# Fitting a nanobody to a Bacteroides DUF3836 protein

A loop tryptophan, with a tyrosine as its neighbor, was the landmark of the binding site on this target, a DUF3836 domain-containing protein from Bacteroides sp. The site also crossed strands bearing both hydrophobic and positively charged side chains.

Target sequence: MRIFLVIMALNLLLCSPVRAQSLIGMPKEQVTELIKKEYTDFRKDQSVMKQRFNYLKYVNGKQTKTWIAYFSDEDLCTGTKLVCDYSEYDEMLDELDSKYRRTGDREWEYLRGTDTLNVSLTREEWYFVIRERKRKSAN

Starting nanobody (VHH): EVKLVESGGGLVQPGGSLRLSCAASGSLSSFYLVGWYRQTPGKQRDLVADIAGKDDTEYGDSVKGRFTISRDNTKNTVYLQMNSLKPEDTAVYYCYGLGPRGRDYWGQGTQVTVSS

A model of the two together, with the target as the first chain:
């Protein structure tokens, strides 16, 4: 039996939902460590380091994705935007559908303990944006 | 070569309002997002607000409910409506644009002073 078939069968037998990993609620330093360890194609943008911003910005090796993390005054991540070239569109849609529960057209949610996180994809002329944040109240 | 130019800063009393404008020399629609940051002396630049596309907004904690970002692509301009201004809002306000390949574009800054 080919090695690929065994690997695919093993993955199917494990049948666990793909566990999404969210930056929301993490301090800035923990986000930096997580991205360095788990998202090795992304590099921290040097301009952010030079200008001492209260956010983090990462760009992937192909420069087709720009990842921005926003932080509260208490140094906790409150949300992210992932800005993508359309060359990433089909792959990102597949990833969102595999990680999150679809709730509408280009809308998903992710349950994490008592928190619900909203994920949305907005199409623009030259790019699209994936936004992750805690479920909004009246605002 | 795209340039961002701020206007509308000035002196205002506490509780007052100002509207900042940022005009882009190129097409505003070529930016992935546009926004406003502010900086007080000796501090880092903090997010005030940004907007991706038409209405995907983000606000800094201290300005939520008081400030509103908007864009007018026909005028190639981004606005920041600042209401209920407080002394702690005193800062230099910078227009910001995120362009393709993750490139940053900054305006020169405009001073906002909230004081009696």
């Amino acid at each position: 039996m080919r090695i690929f078939l065994v690997i695919m069968a093993l993955n199917l037998l494990l049948c666990s939902p793909v566990r999404a990993q969210s930056l929301i609620g993490m301090p800035k330093e923990q986000v930096t460590e997580l991205i360095k360890k788990e998202y090795t194609d992304f590099r921290k943008d040097q301009s952010v380091m030079k200008q001492r911003f209260n956010y983090l910005k990462y760009v992937n090796g192909k420069q087709t994705k720009t990842w921005i993390a926003y932080f509260s005054d208490e140094d906790l991540c409150t949300g992210t935007k992932l800005v993508c070239d359309y060359s990433e569109y089909d792959e990102m849609l597949d990833e969102l559908d595999s990680k999150y529960r679809r709730t509408g057209d280009r809308e998903w949610e992710y349950l994490r303990g008592t928190d619900t996180l909203n994920v949305s994809l907005t199409r623009e002329e030259w790019y699209f944006v994936i936004r992750e944040r805690k479920r909004k109240s009246a605002n | 070569e795209v340039k961002l130019v701020e206007s509308g800063g000035g002196l205002v009393q506490p509780g007052g309002s100002l509207r900042l404008s940022c005009a882009a020399s190129g097409s505003l629609s070529s930016f992935y997002l546009v926004g406003w940051y502010r900086q007080t002396p000796g501090k880092q630049r903090d997010l005030v607000a940004d907007i991706a596309g038409k209405d995907d907004t983000e606000y800094g904690d201290s300005v939520k409910g008081r400030f509103t970002i908007s864009r007018d692509n026909t005028k190639n301009t981004v606005y920041l409506q600042m209401n209920s201004l407080k002394p702690e809002d005193t800062a230099v306000y910078y227009c910001y644009g995120l362009g393709p390949r993750g490139r940053d574009y900054w305006g020169q800054g405009t001073q906002v002073t909230v004081s009696s």

All structures and binding outcomes here were computed, and none was measured. Numbering runs sequentially along each chain and follows no antibody scheme. Each variant was made from, and compared with, the best design so far, called the parent.

## The CDR loops

After E58I and G102R, the binder was predicted to bind tighter, and this variant became the parent. In CDR2, Ile58 traded a salt bridge with target Arg131 for packing against Lys81 and Arg131. In CDR3, Gly102 had offered only a backbone hydrogen bond to target Lys57. Arg102 reached the target backbone at Gln63, Thr64 and Val83, hydrogen-bonded to Thr66 and paired with Asp85. Either replacement could have supplied the gain.

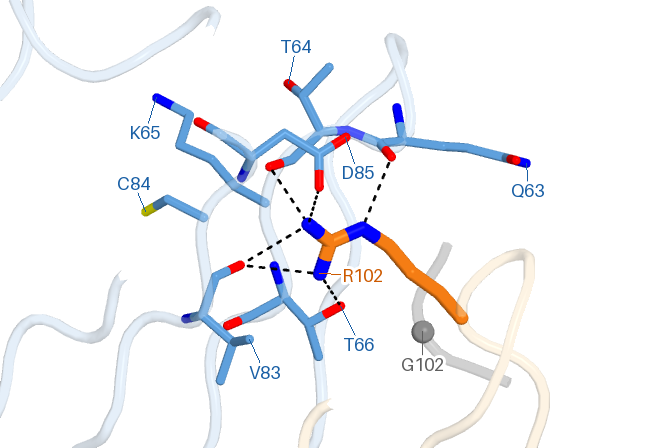
G102R with target Gln63, Thr64, Thr66, Val83 and Asp85 (old side chain gray, new one orange, target blue). The close-ups each come from a single predicted structure, whose polar contacts are dashed; the description keeps to bonds found in a majority of the models.

The computed call for F31M with D104W was that binding fell sharply. Binder position 31 only grazed the target either way. Trp104 gained hydrophobic contacts but gave up aspartate's salt bridge to target Lys57 and hydrogen bond to Ser47, suggesting that bulk could not replace charge pairing there.

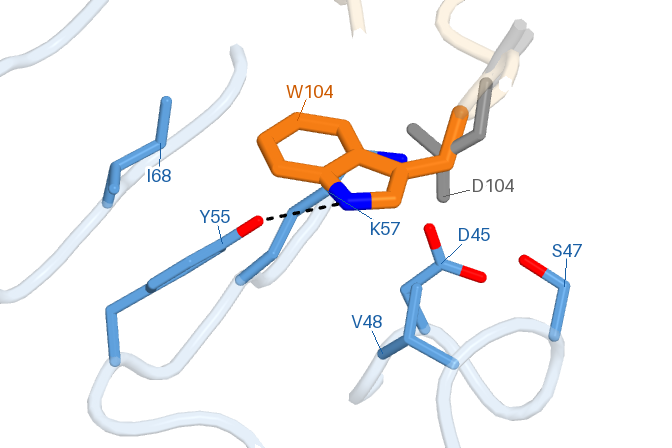
D104W with target Ser47, Val48, Tyr55, Lys57 and Ile68.

The L33F and T57R changes seemed to hurt predicted binding. Phe33 pressed against target Ile68, Lys81 and Val83, where leucine had made only light contact, but Arg57 lost threonine's backbone hydrogen bond to target Arg131. CDR2 also lost contacts with target Tyr70 and Lys81, so either larger side chain may have displaced it.

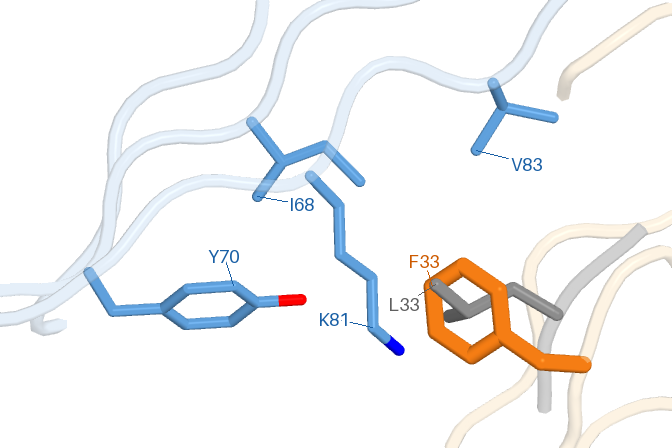
L33F with target Ile68, Tyr70, Lys81 and Val83.

After L33I, the binder was expected to show about the same affinity as the parent, which was retained. Ile33 leaned on target Val83 instead of brushing Ile68, Tyr70 and Lys81, apparently an even exchange.

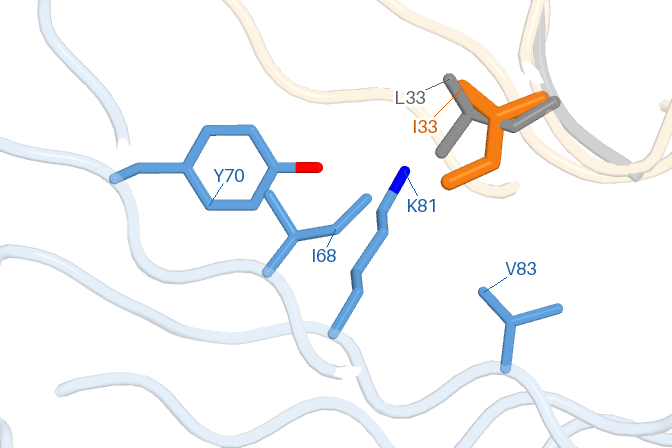
L33I with target Ile68, Tyr70, Lys81 and Val83.

After S30I and L98E, the binder was predicted to bind much more loosely. Ser30 had skimmed target Trp126, and Leu98 had rested against target Thr66. The variant could not be placed reliably, so its contacts were unknown, though burying a charge in leucine's place was a plausible cost.

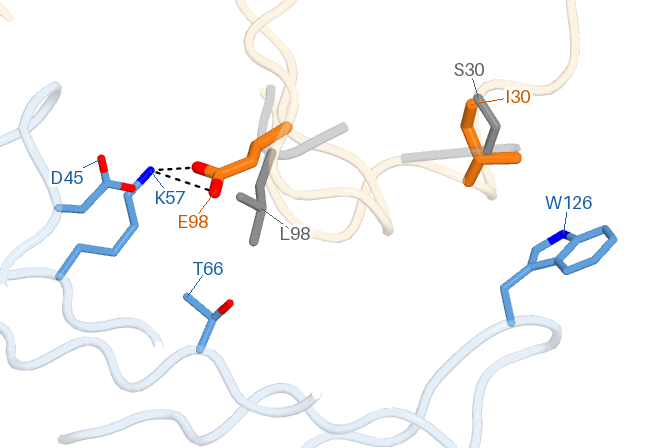
L98E and S30I with target Asp45, Lys57, Thr66 and Trp126.

For S30A, I58M and R102E together, the call was that modelled binding dropped steeply. No dependable arrangement emerged. Glutamate at binder position 102 would lack arginine's hydrogen-bond donors and repel target Asp85, although the other replacements may have contributed.

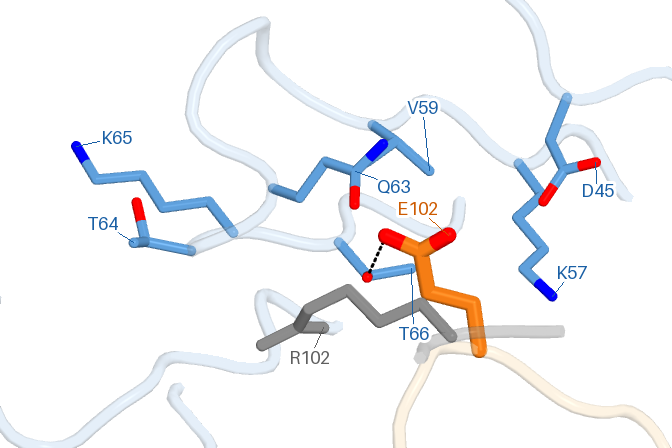
R102E with target Lys57, Gln63, Thr64, Lys65 and Thr66.

## The target's aromatic loop and nearby strands

The F31Y and D56Q changes seemed to do little to predicted binding and were not kept. Tyr31, like phenylalanine, only brushed target Trp126 and Tyr127. Gln56 lost aspartate's salt bridges to target Lys81 and Arg131 but hydrogen-bonded to Thr122, so those bridges appeared replaceable.

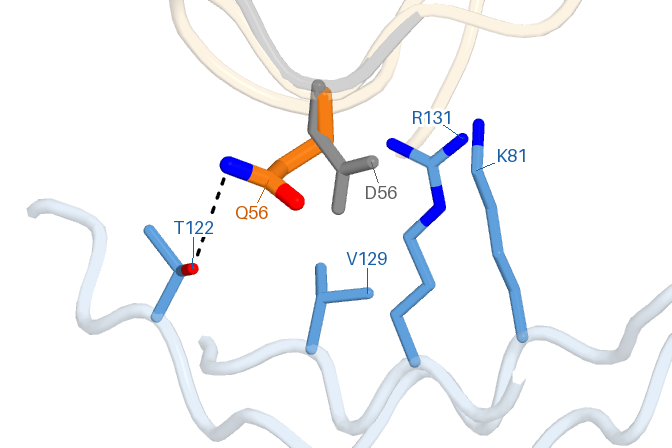
D56Q with target Lys81, Thr122, Val129 and Arg131.

After Y32W, the binder was expected to show a large loss in affinity. Tyr32 had nestled against target Val83, Trp126 and Tyr127 and hydrogen-bonded to Asp85. Tryptophan lost the Trp126 and Asp85 contacts, while binder Ser29 and Gly53 lost their backbone hydrogen bonds to the aromatic loop. The larger ring probably disturbed a close fit.

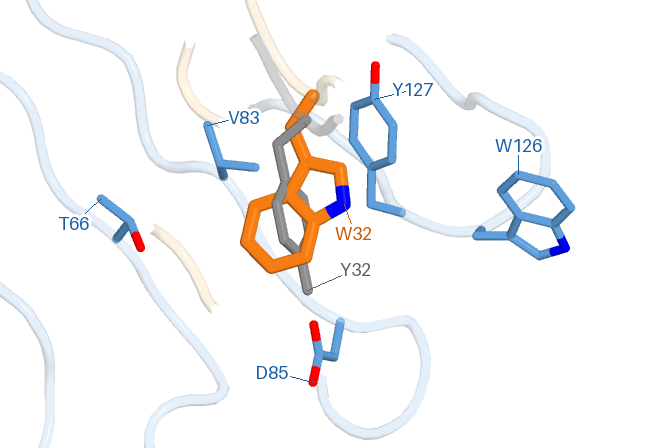
Y32W with target Val83, Asp85, Trp126 and Tyr127.

After L33I and R102G, the binder was predicted to bind more loosely. Ile33 again met target Val83, but arginine's network gave way to a backbone hydrogen bond with target Lys57, and contacts with the aromatic loop thinned. Since L33I alone had been neutral, losing arginine was the likelier cause.

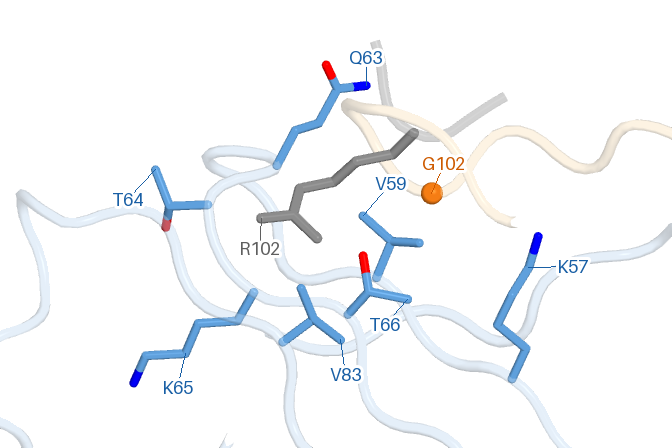
R102G with target Lys57, Gln63, Thr64, Thr66 and Val83.

The computed call for L33I, D56N and I58Q was that binding rose, and all three passed into the new parent. Binder Ile33 and Leu98 now both lay against target Val83. Asn56 surrendered aspartate's salt bridges and made only glancing contact, while Gln58 kept isoleucine's target partners, Tyr70, Lys81 and Arg131. A polar amide may have suited those neighbors better, but no replacement could be credited alone.

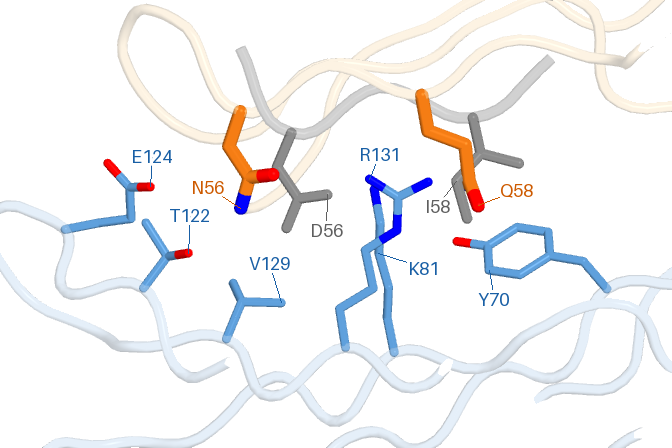
D56N and I58Q with target Tyr70, Lys81, Thr122 and Arg131.

The Y32H change seemed to hurt predicted binding badly. His32 still met target Val83 and Tyr127 but no longer Trp126, which also lost its hydrogen bond with the backbone of binder Ser29. Both a larger and a smaller ring had now let go of Trp126, suggesting that tyrosine's particular shape mattered.

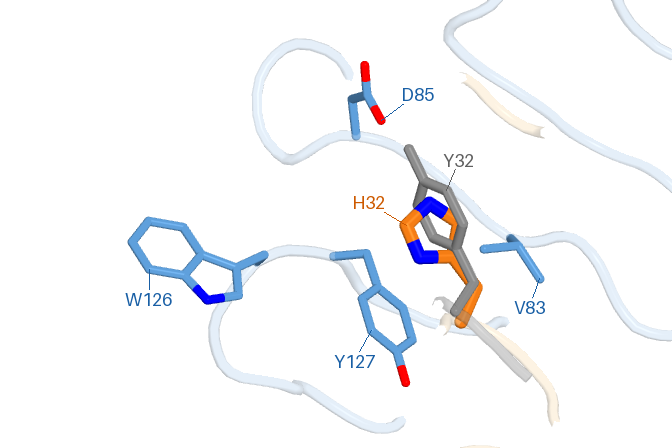
Y32H with target Val83, Asp85, Trp126 and Tyr127.

## CDR3 beside target Lys57 and Asp85

After R102G alone, the binder was expected to show a loss in affinity relative to the parent. Glycine kept the backbone hydrogen bond to target Lys57, but the Asp85 salt bridge and all the side-chain hydrogen bonds vanished. This isolated the value of arginine, whose long, positive side chain can donate to several oxygens at once.

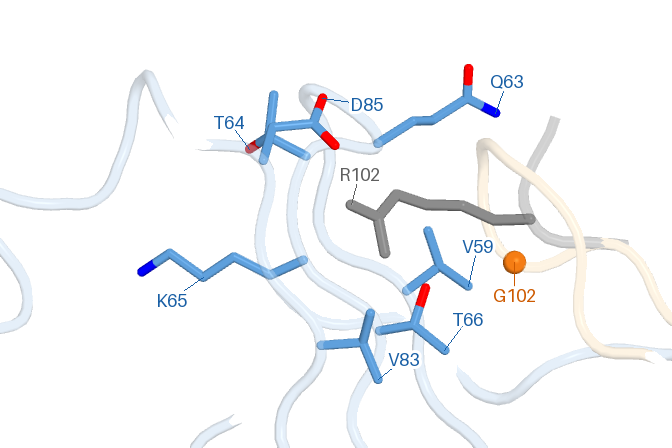
R102G with target Gln63, Thr64, Thr66, Val83 and Asp85.

After S30T, R101K and R102N, the binder was predicted to bind far more loosely. Thr30 and Lys101 lost the faint contacts of their predecessors. Asn102 touched target Val59 and hydrogen-bonded to Thr66 but, being short and neutral, did not reproduce the rest of arginine's network. That probably explained part of the drop.

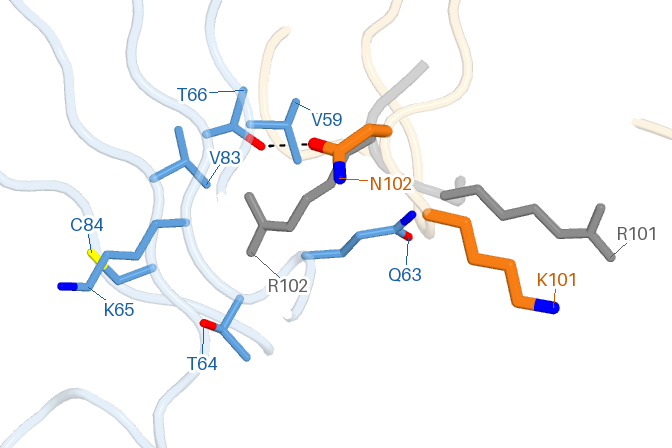
R102N and R101K with target Val59, Gln63, Thr64 and Thr66.

For I33L, Q58Y and D104L, the call was that modelled binding was far down. Leu33 eased away from target Val83, and Tyr58 exchanged target Lys81 and Arg131 for a hydrogen bond to Thr78. Leu104 lay against target Tyr55 and Lys57 without aspartate's polar bonds, and binder framework residues Gln44 and Arg45 lost contacts. Removing Asp104 had again accompanied a large loss, though it was never tested alone.

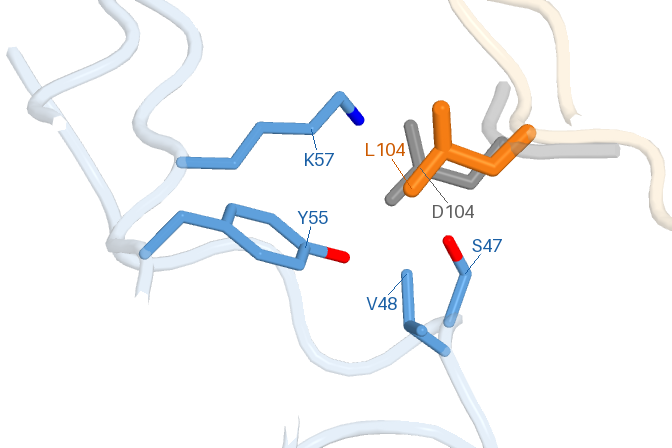
D104L with target Ser47, Val48, Tyr55 and Lys57.

## CDR2 around target Lys81

The D50Y, G53L and N56Y changes seemed to hurt predicted binding severely. Asp50 had bonded to target Tyr70 and Lys81, and Gly53 to target Tyr127 through its backbone, while Asn56 had made little contact. The variant yielded no trustworthy complex, so crowding by the bulkier side chains remained conjecture.

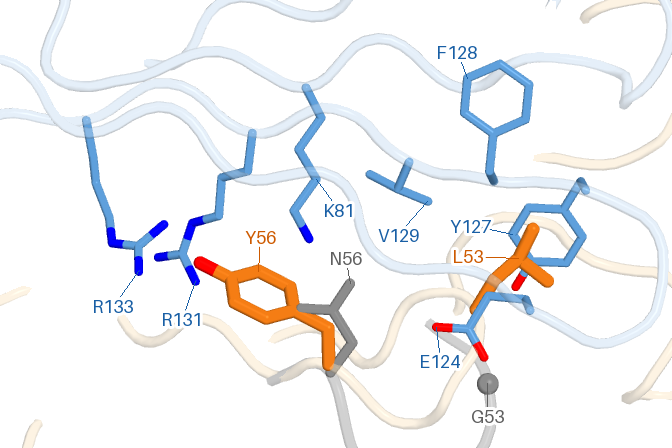
N56Y and G53L, overlaid on the parent's pose, with target Lys81, Glu124, Tyr127, Val129 and Arg131.

After A52V, the binder was expected to show a gain in affinity, and this variant became the parent. Ala52 had hardly reached the target, whereas valine fitted against target Lys81, Glu124 and Val129, probably filling a small gap. Binder Asn56 also gained hydrogen bonds to target Thr122 and Arg131. These gains apparently outweighed contacts lost by binder Gly53, Gln58 and Asp104.

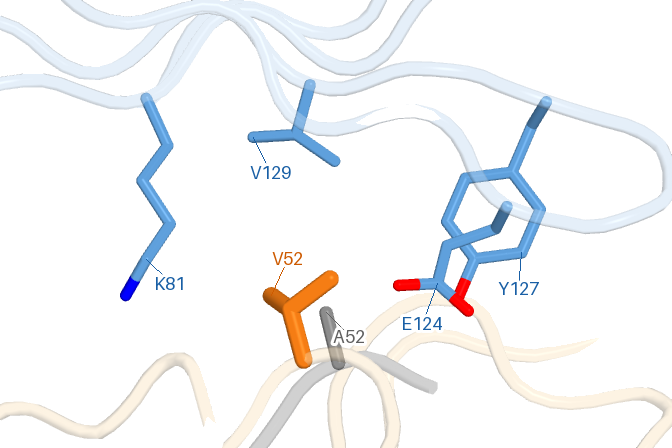
A52V with target Lys81, Glu124, Tyr127 and Val129.

## CDR3 and CDR1

After L98H and R102Q, the binder was predicted to bind much more loosely, and in a different pose. His98 hydrogen-bonded to target Thr66 but lost leucine's contact with Val83. Gln102 hydrogen-bonded to target Thr66 and Asp85, yet lacked arginine's charge and its bonds to the target backbone. Either replacement could have driven the shift.

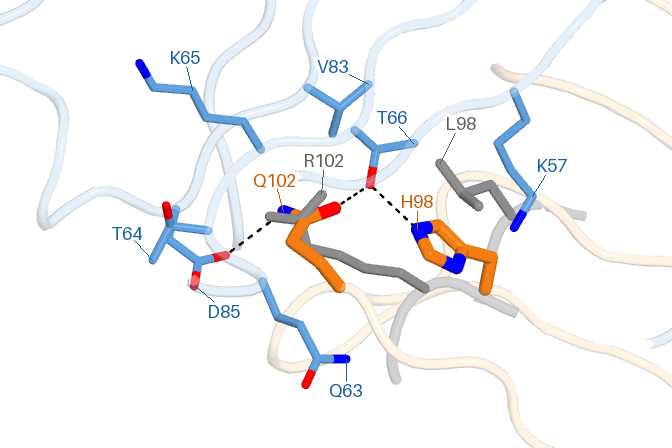
R102Q and L98H with target Gln63, Thr64, Thr66, Val83 and Asp85.

The computed call for F31Y was that binding stayed about flat, so the parent was retained. Either ring only skimmed target Trp126 and Tyr127, and the added hydroxyl found no partner on the target.

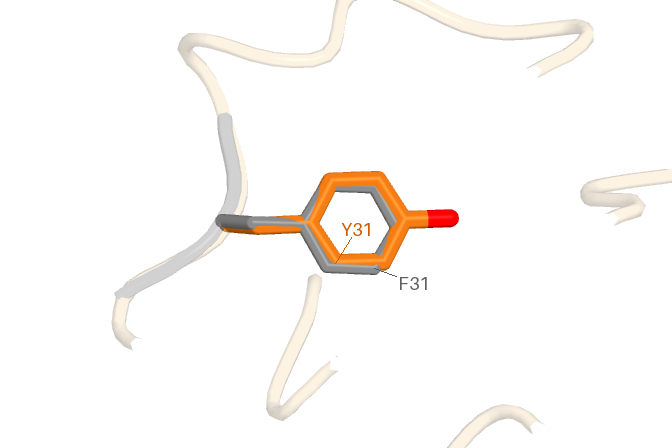
F31Y, with no target residue near enough to draw.

## The whole interface

The best design was the variant produced by A52V. It carried L33I, A52V, D56N, E58Q and G102R relative to the start, and was predicted to bind far better, with a confidently modelled interface.

Final nanobody: EVKLVESGGGLVQPGGSLRLSCAASGSLSSFYIVGWYRQTPGKQRDLVADIVGKDNTQYGDSVKGRFTISRDNTKNTVYLQMNSLKPEDTAVYYCYGLGPRRRDYWGQGTQVTVSS

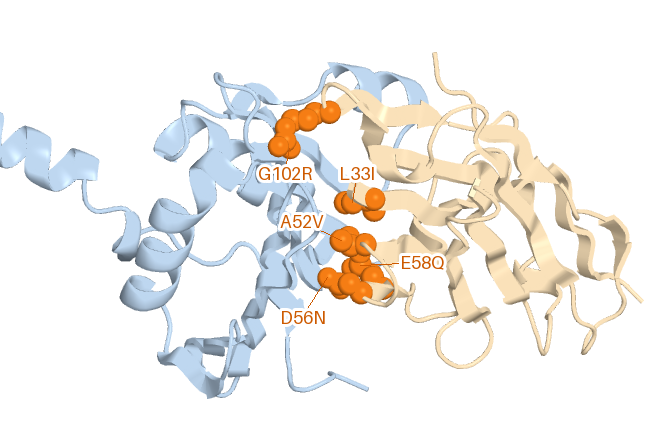
The final complex, with the target pale blue, the binder pale orange and side chains that differ from the start as orange spheres.

The predictions most clearly favored three binder residues, each tested alone. These were tyrosine at 32 against target Val83, Trp126 and Tyr127; arginine at 102 for target Asp85, Thr66 and the nearby backbone; and a compact hydrophobic valine at 52 against target Lys81, Glu124 and Val129.

With less certainty, they favored aspartate at binder position 104 opposite target Lys57, aliphatic side chains at 33 and 98 around target Val83, and neutral amides at 56 and 58. Binder Asp50 stayed paired with target Lys81. The binder's framework also carried part of the interface, with Tyr37, Gln44, Arg45 and Trp106 along target Arg52 to Tyr55, though it was never varied.

The predictions disfavored resizing the binder's ring at 32 or removing its arginine at 102. In combined replacements, they also went against hydrophobic residues at 104, polar or charged ones at 98, and added bulk across CDR2.